# Side-chain replacements in a minibinder for a Haladaptatus protein

The target was a halobacterial output domain-containing protein from Haladaptatus, possibly a single domain of it.

Target sequence: MERMSERGTTATIPVKNGRVSEAVIRAVADAAEVDPADMTPLYDIIDPDALDRLFRPTSSVTREVESSINFTMAGCEVVVSDNRTVSATLLSQVEA

Starting minibinder, 91 residues: SNYTVNELVEKMKELIGSGPTMDGAKAAEYMKEFKLLSSKEQEEVVKKMEKLLKEAEKKAKEGDDIIEIRIRIYEFFIVLIRKYIERKRNQ

The two are predicted to dock like this:
């Protein structure tokens, strides 16, 4: 079932509780419309524990400059942001 | 590996210093190159990265937000590198 986002374009998941690494898997599977079990494991791309540690929840604003990491997974551009938002955008094959 | 120890450390340093957004594809590329180094060379990379972290931590005591972001990214790489070395040793 589609949520709010357009099919196969961008999926955005704000992570309130839990691990950003799991949100990456869900966002990519949603954006690419693939079964997570059929995707290249996240560990082959970036260590999920290291990613989770980098983006741990904090109790206060840590700085004025926000940071993020971007990478490609399963044909998607993934961005994990300091505000614990994960987005995955399917890279179009028709963009020549 | 296509990089010596010093070259790889410099590439990681440049990536960390390029701004608040880190290119994960380059990070993955450098981790791939790290895995091709000998065990001795991998330990040297760890030591050099930890030295850079310590240098950045000294600067952070002056209240620079950009330096604090760099510290967290150095810690990210060091965690990746150490976990790989430990997993390999314990195989």
């Amino acid at each position: 079932m589609e949520r709010m986002s357009e099919r196969g374009t961008t999926a955005t998941i704000p992570v309130k509780n839990g691990r950003v690494s799991e949100a990456v898997i869900r966002a990519v599977a949603d954006a690419a419309e693939v079964d997570p079990a059929d995707m290249t494991p996240l560990y082959d791309i970036i260590d999920p524990d290291a990613l989770d540690r980098l983006f741990r929840p904090t109790s206060s604003v840590t700085r004025e400059v926000e940071s993020s990491i971007n990478f490609t997974m399963a044909g998607c551009e993934v961005v994990v942001s300091d505000n614990r938002t994960v987005s995955a955008t399917l890279l179009s094959q028709v963009e020549a | 590996s296509n990089y010596t120890v010093n070259e790889l450390v410099e590439k990681m340093k440049e990536l960390i210093g390029s701004g608040p957004t880190m290119d994960g594809a380059k990070a993955a590329e450098y981790m791939k190159e790290f895995k091709l180094l000998s065990s001795k060379e991998q330990e040297e990379v760890v030591k050099k990265m930890e030295k850079l972290l310590k240098e950045a931590e000294k600067k952070a005591k002056e209240g620079d937000d950009i330096i604090e972001i760099r510290i967290r990214i150095y810690e990210f790489f060091i965690v990746l590198i150490r976990k790989y070395i430990e997993r390999k040793r314990n195989q």

The site on the target combined a helical stretch from Tyr43 to Phe55, a loop carrying Arg56 and Arg63, and a strand from Ser68 to Thr72. It offered hydrophobic side chains such as Ile46 and Leu54 alongside the charges of Asp47, Asp49 and Arg53. All structures and binding outcomes here were computed, and none was measured.

Each variant made one replacement in the incumbent, the best design up to that point.

## 1. Glutamate in place of Asp65

Predicted binding was essentially unchanged. The replacement lengthened an acidic side chain in the binder's fourth helix, but neither design could be placed reliably on the target, so their contacts could not be compared.

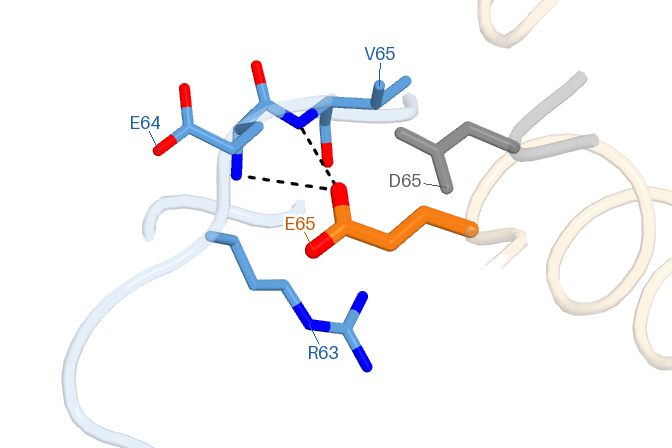
Glutamate (new, orange) in place of binder Asp65 (old, gray), with target Arg63, Glu64 and Val65 in blue. The close-ups each come from a single predicted structure, whose polar contacts are dashed; the discussion ignores those that don't recur across predictions.

## 2. Leucine in place of Gly24

Computed binding went down. Leucine added bulk in the binder's second helix where there had been no side chain. Crowding was a possible cause, though the docking of both designs was too uncertain to show it.

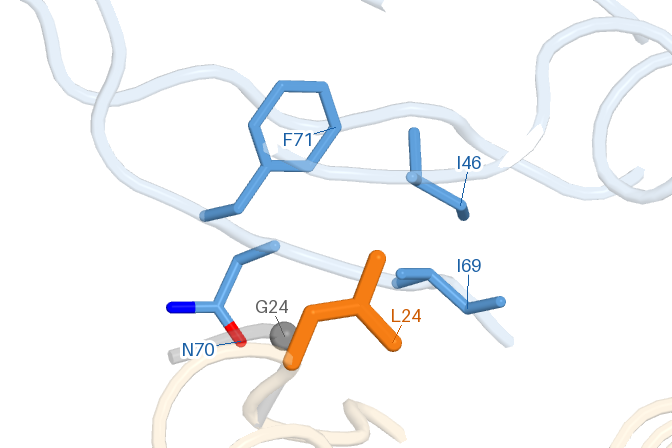
Leucine in place of binder Gly24, with target Ile46, Ile69, Asn70 and Phe71.

## 3. Isoleucine in place of Val79

This variant left predicted binding about level. The slightly larger side chain, on the fourth helix, rested against target Arg53. The starting design offered no dependable contacts for comparison, and it remained the incumbent.

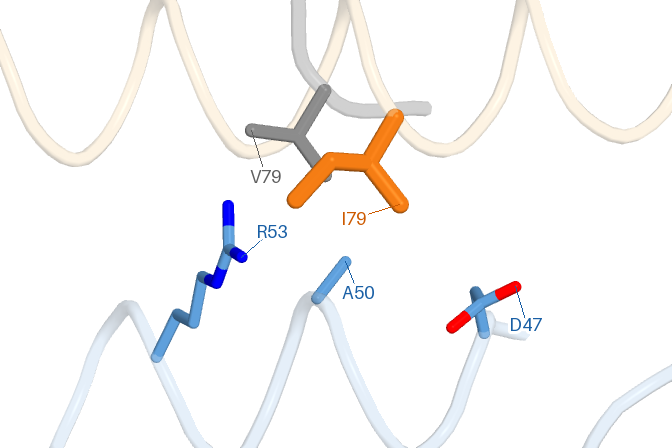
Isoleucine in place of binder Val79, with target Asp47, Ala50 and Arg53.

## 4. Serine in place of Ala28

Computed binding hardly moved. The added hydroxyl on the second helix found no consistent partner on the target, which may explain its lack of effect.

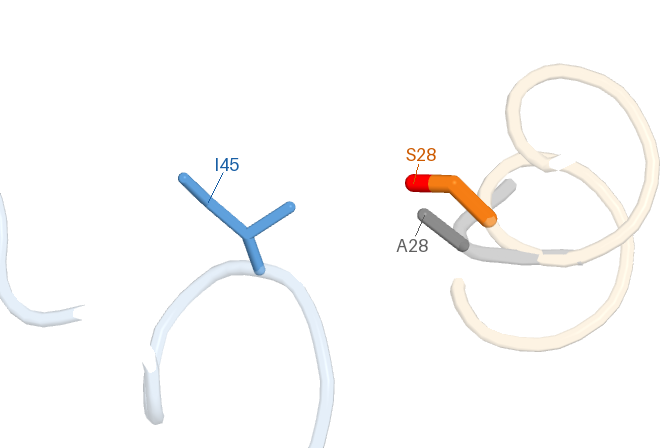
Serine in place of binder Ala28, with target Ile45.

## 5. Serine in place of Arg72

There was no real change in predicted binding. A long, positive side chain on the fourth helix gave way to a short, neutral one that only grazed target Arg63.

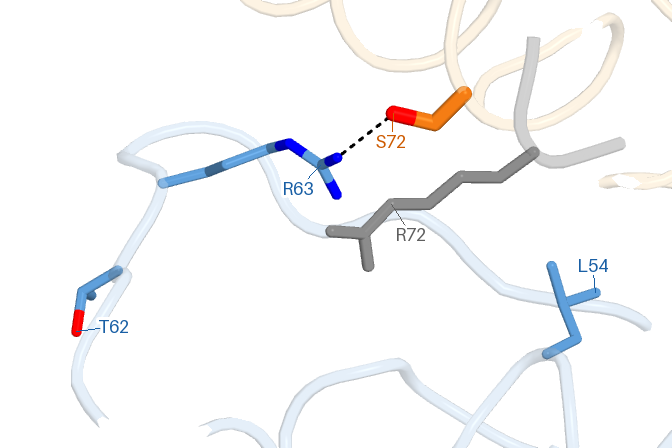
Serine in place of binder Arg72, with target Leu54, Thr62 and Arg63.

## 6. Tyrosine in place of Thr21

Predicted binding stayed about the same. The replacement put a large aromatic ring on the binder's strand, but the complex remained too poorly defined to say what it touched.

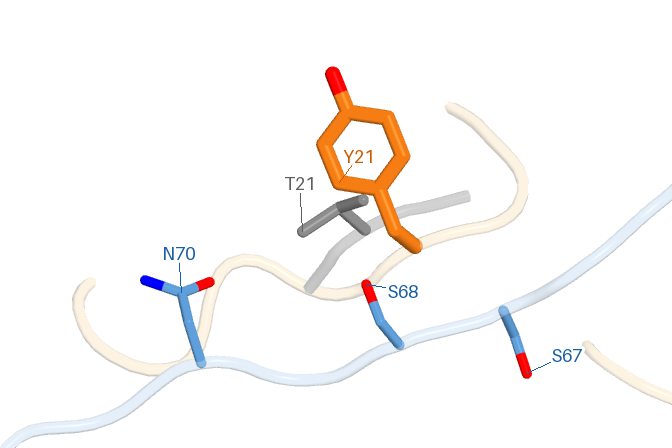
Tyrosine in place of binder Thr21, with target Ser67, Ser68 and Asn70.

## 7. Serine in place of Gly24

Predicted binding was reduced. Again there were no trustworthy contacts to interpret. Since small, polar serine and bulky leucine both lost ground, the trouble may have been having any side chain here.

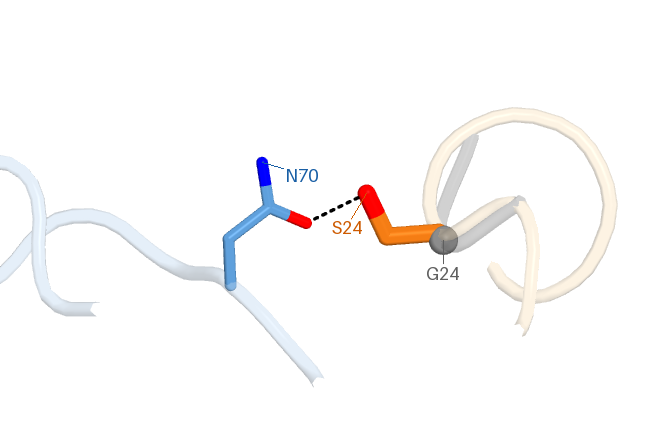
Serine in place of binder Gly24, with target Asn70 and the old binder superimposed on the new pose.

## 8. Alanine in place of Leu80

Computed binding went up, and this variant became the incumbent. Unlike the starting design, it had a well-defined position on the target, with the alanine on its fourth helix lightly brushing target Asp47 and Ala50. Such faint contact suggested that the benefit came from removing bulk, perhaps letting the helix settle against the target.

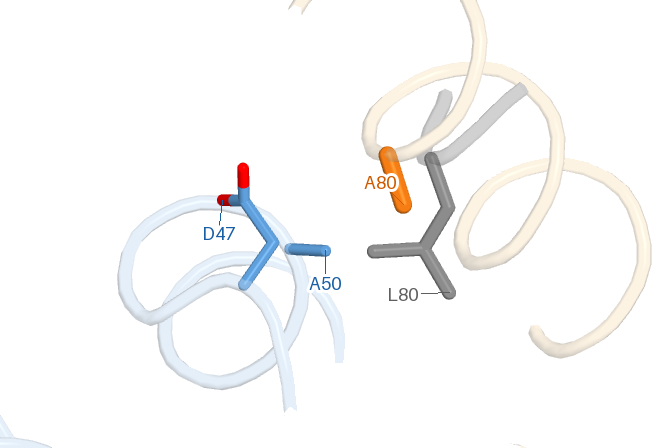
Alanine in place of binder Leu80, with target Asp47 and Ala50.

## 9. Asparagine in place of Ala25

Predicted binding was greatly improved. Alanine, on the second helix, had only skimmed target Asn70 and Phe71. Asparagine lay against Phe71 and hydrogen-bonded to both the backbone and side chain of target Thr72. Its amide can donate and accept hydrogen bonds, which probably suited this exposed strand.

Elsewhere, binder Ile69 gained contact with target Ser67, while binder Arg72 came close to the similarly charged target Arg56. The replacement was carried forward alongside Ala80.

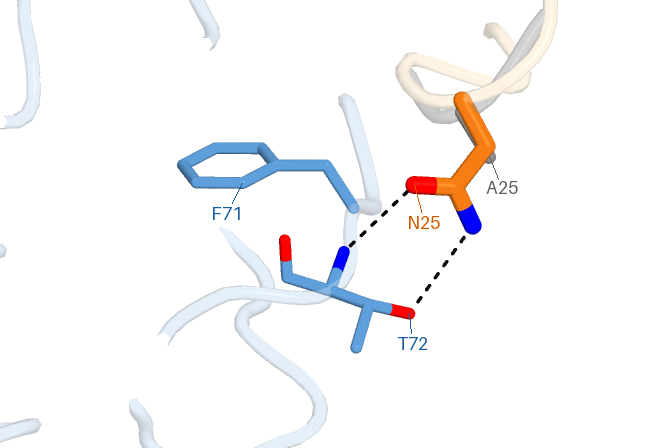
Asparagine in place of binder Ala25, with target Phe71 and Thr72.

## 10. Leucine in place of Ala28

With this replacement, computed binding went down. Alanine had scarcely reached target Ile45, whereas leucine pressed against both Ile45 and Ile46, and binder Asn25 gained a backbone hydrogen bond with target Asn70. These apparently favorable contacts did not explain the loss. Alanine stayed.

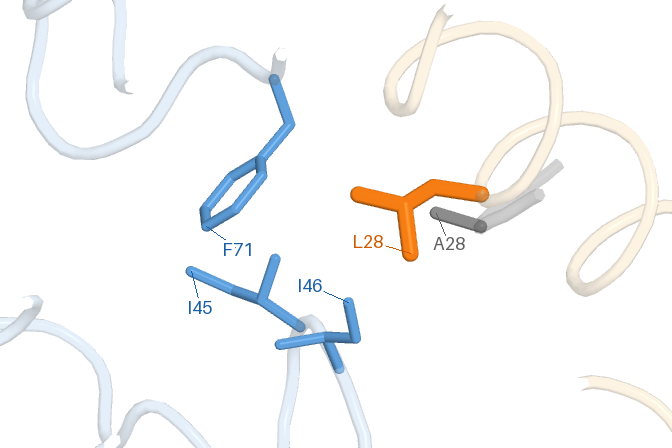
Leucine in place of binder Ala28, with target Ile45, Ile46 and Phe71.

## 11. Arginine in place of Ile73

Computed binding went up sharply. Isoleucine, on the fourth helix, had made marginal contact with target Leu54, while arginine formed a hydrogen bond to target Ser67. The backbone of binder Pro20 also bonded to Ser67, and binder Thr21 settled against target Asn70, although binder Lys83 lost its salt bridge to target Asp47.

A long side chain with a polar tip may have helped seat the binder along the target's strand. This variant became the incumbent.

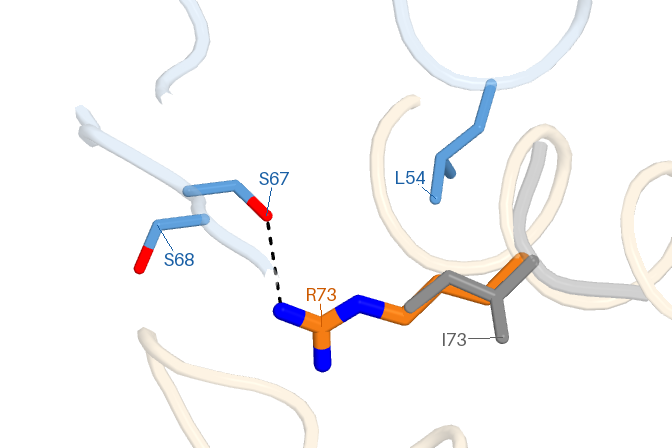
Arginine in place of binder Ile73, with target Leu54, Ser67 and Ser68.

## 12. Asparagine in place of Thr21

Predicted binding was effectively unchanged. Threonine had hydrogen-bonded to target Ser68 and leaned on Asn70. Asparagine hydrogen-bonded to both, and binder Lys83 regained its salt bridge to target Asp47. Either small polar residue seemed adequate, and threonine was retained.

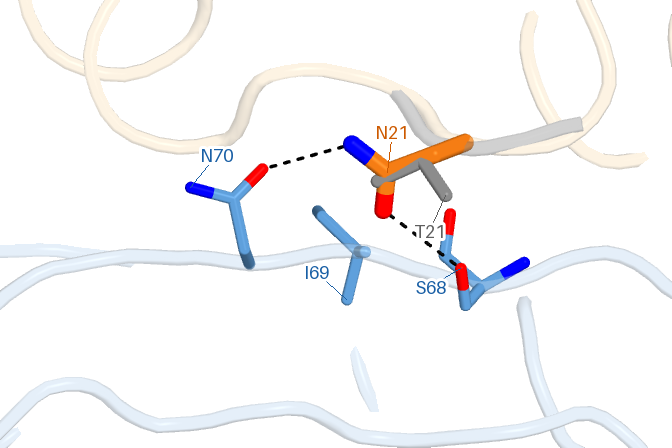
Asparagine in place of binder Thr21, with target Ser68, Ile69 and Asn70.

## 13. Asparagine in place of Gly24

Predicted binding was greatly reduced. Asparagine kept glycine's backbone hydrogen bond with target Asn70, added a bond to the backbone of target Ile45, and touched target Ile46, Ile69 and Phe71. The salt bridge from binder Lys83 to target Asp47 also returned.

Next door, however, binder Asn25 lost its contact with target Phe71 and its hydrogen bonds to Thr72. Making room for a side chain probably disturbed the close fit along the strand, a reading consistent with the leucine and serine results.

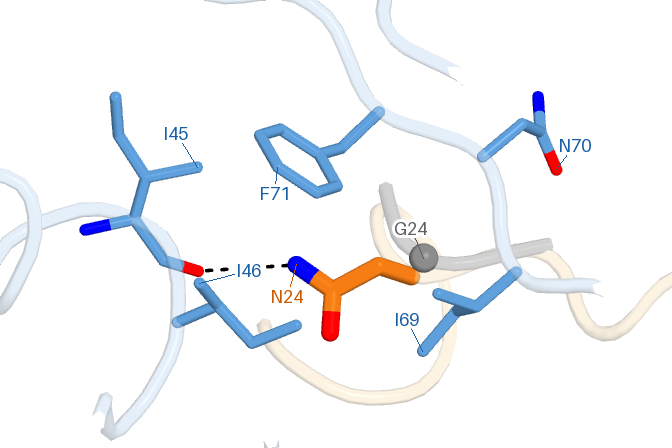
Asparagine in place of binder Gly24, with target Ile45, Ile46, Ile69, Asn70 and Phe71.

## 14. Tryptophan in place of Arg72

Computed binding held roughly steady. Arginine had lain against target Leu54 and Arg56 and hydrogen-bonded to their backbones, but sat near the positive charges of target Arg56 and Arg63. Tryptophan shed both the bonds and the charge, resting on target Leu54, Arg56 and Thr58.

Target Arg63 gained a salt bridge with binder Glu68 and contact with binder Ile69, and binder Lys83 paired with target Asp47. Meanwhile, binder Pro20 lost its bond to target Ser67, and binder Val79 its contact with target Arg53. Gains and losses plausibly cancelled, and arginine stayed.

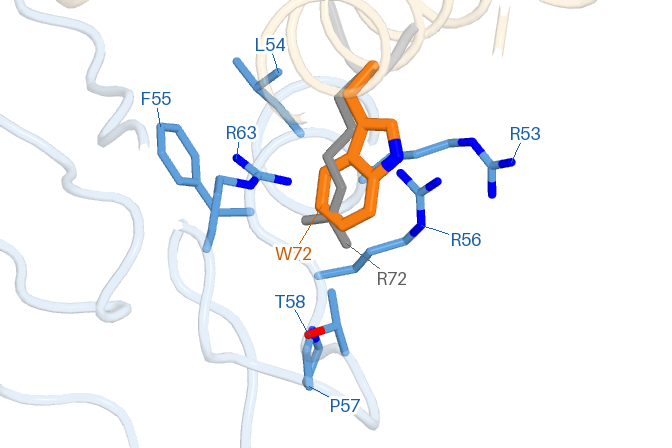
Tryptophan in place of binder Arg72, with target residues including Leu54, Arg56, Thr58 and Arg63.

## 15. Asparagine in place of Asp23

Removing this charge from the binder's strand left predicted binding about the same. Both residues only grazed target Asn70. Binder Arg87 lost its hydrogen bond to target Tyr43 at no evident cost.

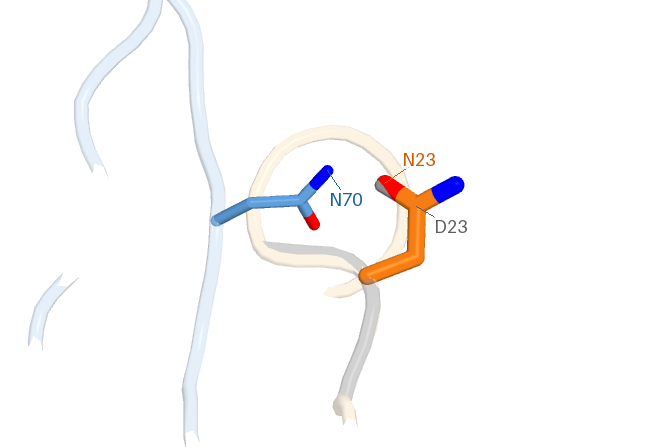
Asparagine in place of binder Asp23, with target Asn70.

## 16. Arginine in place of Lys83

No clear change in computed binding followed. Lysine, on the fourth helix, had touched target Asp47 and formed a salt bridge with Asp49. Arginine bridged both aspartates, while binder Val79 lost contact with target Arg53. Either positive residue appeared to suit this acidic patch, and lysine was kept.

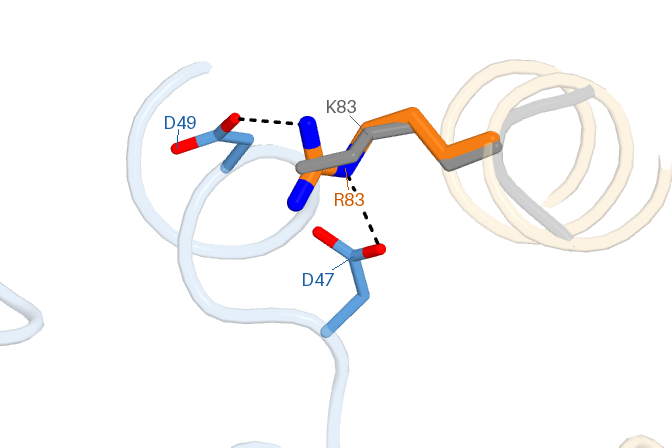
Arginine in place of binder Lys83, with target Asp47 and Asp49.

## 17. Threonine in place of Asp23

Predicted binding was much as before. Like aspartate and asparagine, threonine made only glancing contact with target Asn70, suggesting that this side chain contributed little to the interface.

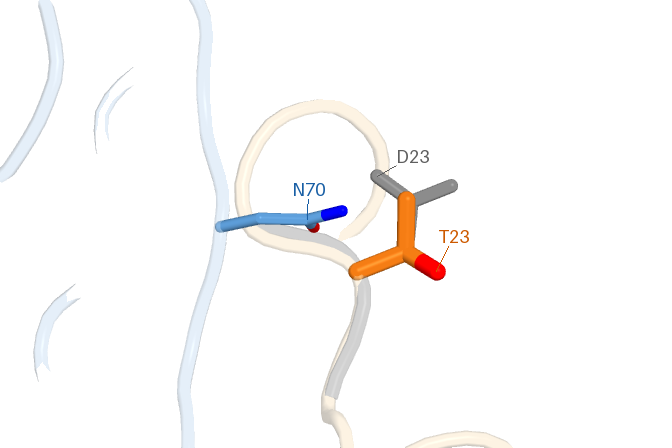
Threonine in place of binder Asp23, with target Asn70.

## What this target wants from a binder

The best design overall was variant 11, which carried Ala80, Asn25 and Arg73. Its predicted binding was greatly improved over the start, and its interface was modelled with confidence.

Final sequence: SNYTVNELVEKMKELIGSGPTMDGNKAAEYMKEFKLLSSKEQEEVVKKMEKLLKEAEKKAKEGDDIIEIRIRRYEFFIVAIRKYIERKRNQ

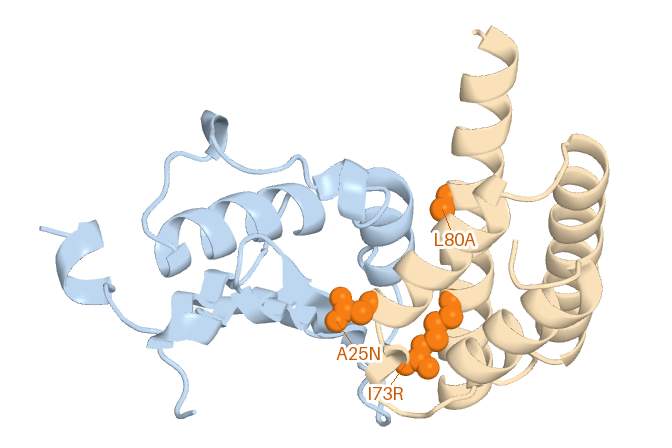
The whole final complex, with the target pale blue, the binder pale orange and side chains that differ from the start as orange spheres.

The predictions favored close backbone pairing with the target's strand, where binder Pro20, Met22 and Gly24 bonded along target Ser68 and Asn70. Polar side chains flanked that pairing and brought the largest gains: binder Asn25 at target Thr72, and binder Arg73 at target Ser67.

The fourth helix carried the rest of the modelled interface. Binder Phe76, never varied, occupied the hydrophobic patch of target Ile46, Ala50, Leu51, Leu54 and Ile69. Around it, binder Glu75 paired with target Arg53 and Arg56, binder Lys83 with target Asp49, and binder Asp65 bonded to the backbone of the target's loop. Binder positions 21, 23, 65, 72, 79 and 83 tolerated the replacements tried, without benefit.

Overall, the predictions favored a binder with glycine at 24, a hydrogen-bonding amide at 25, a long hydrogen-bond donor at 73 and a small side chain at 80. They disfavored leucine at 28 or 80 and every side chain tried at 24, even where the extra bulk added contacts.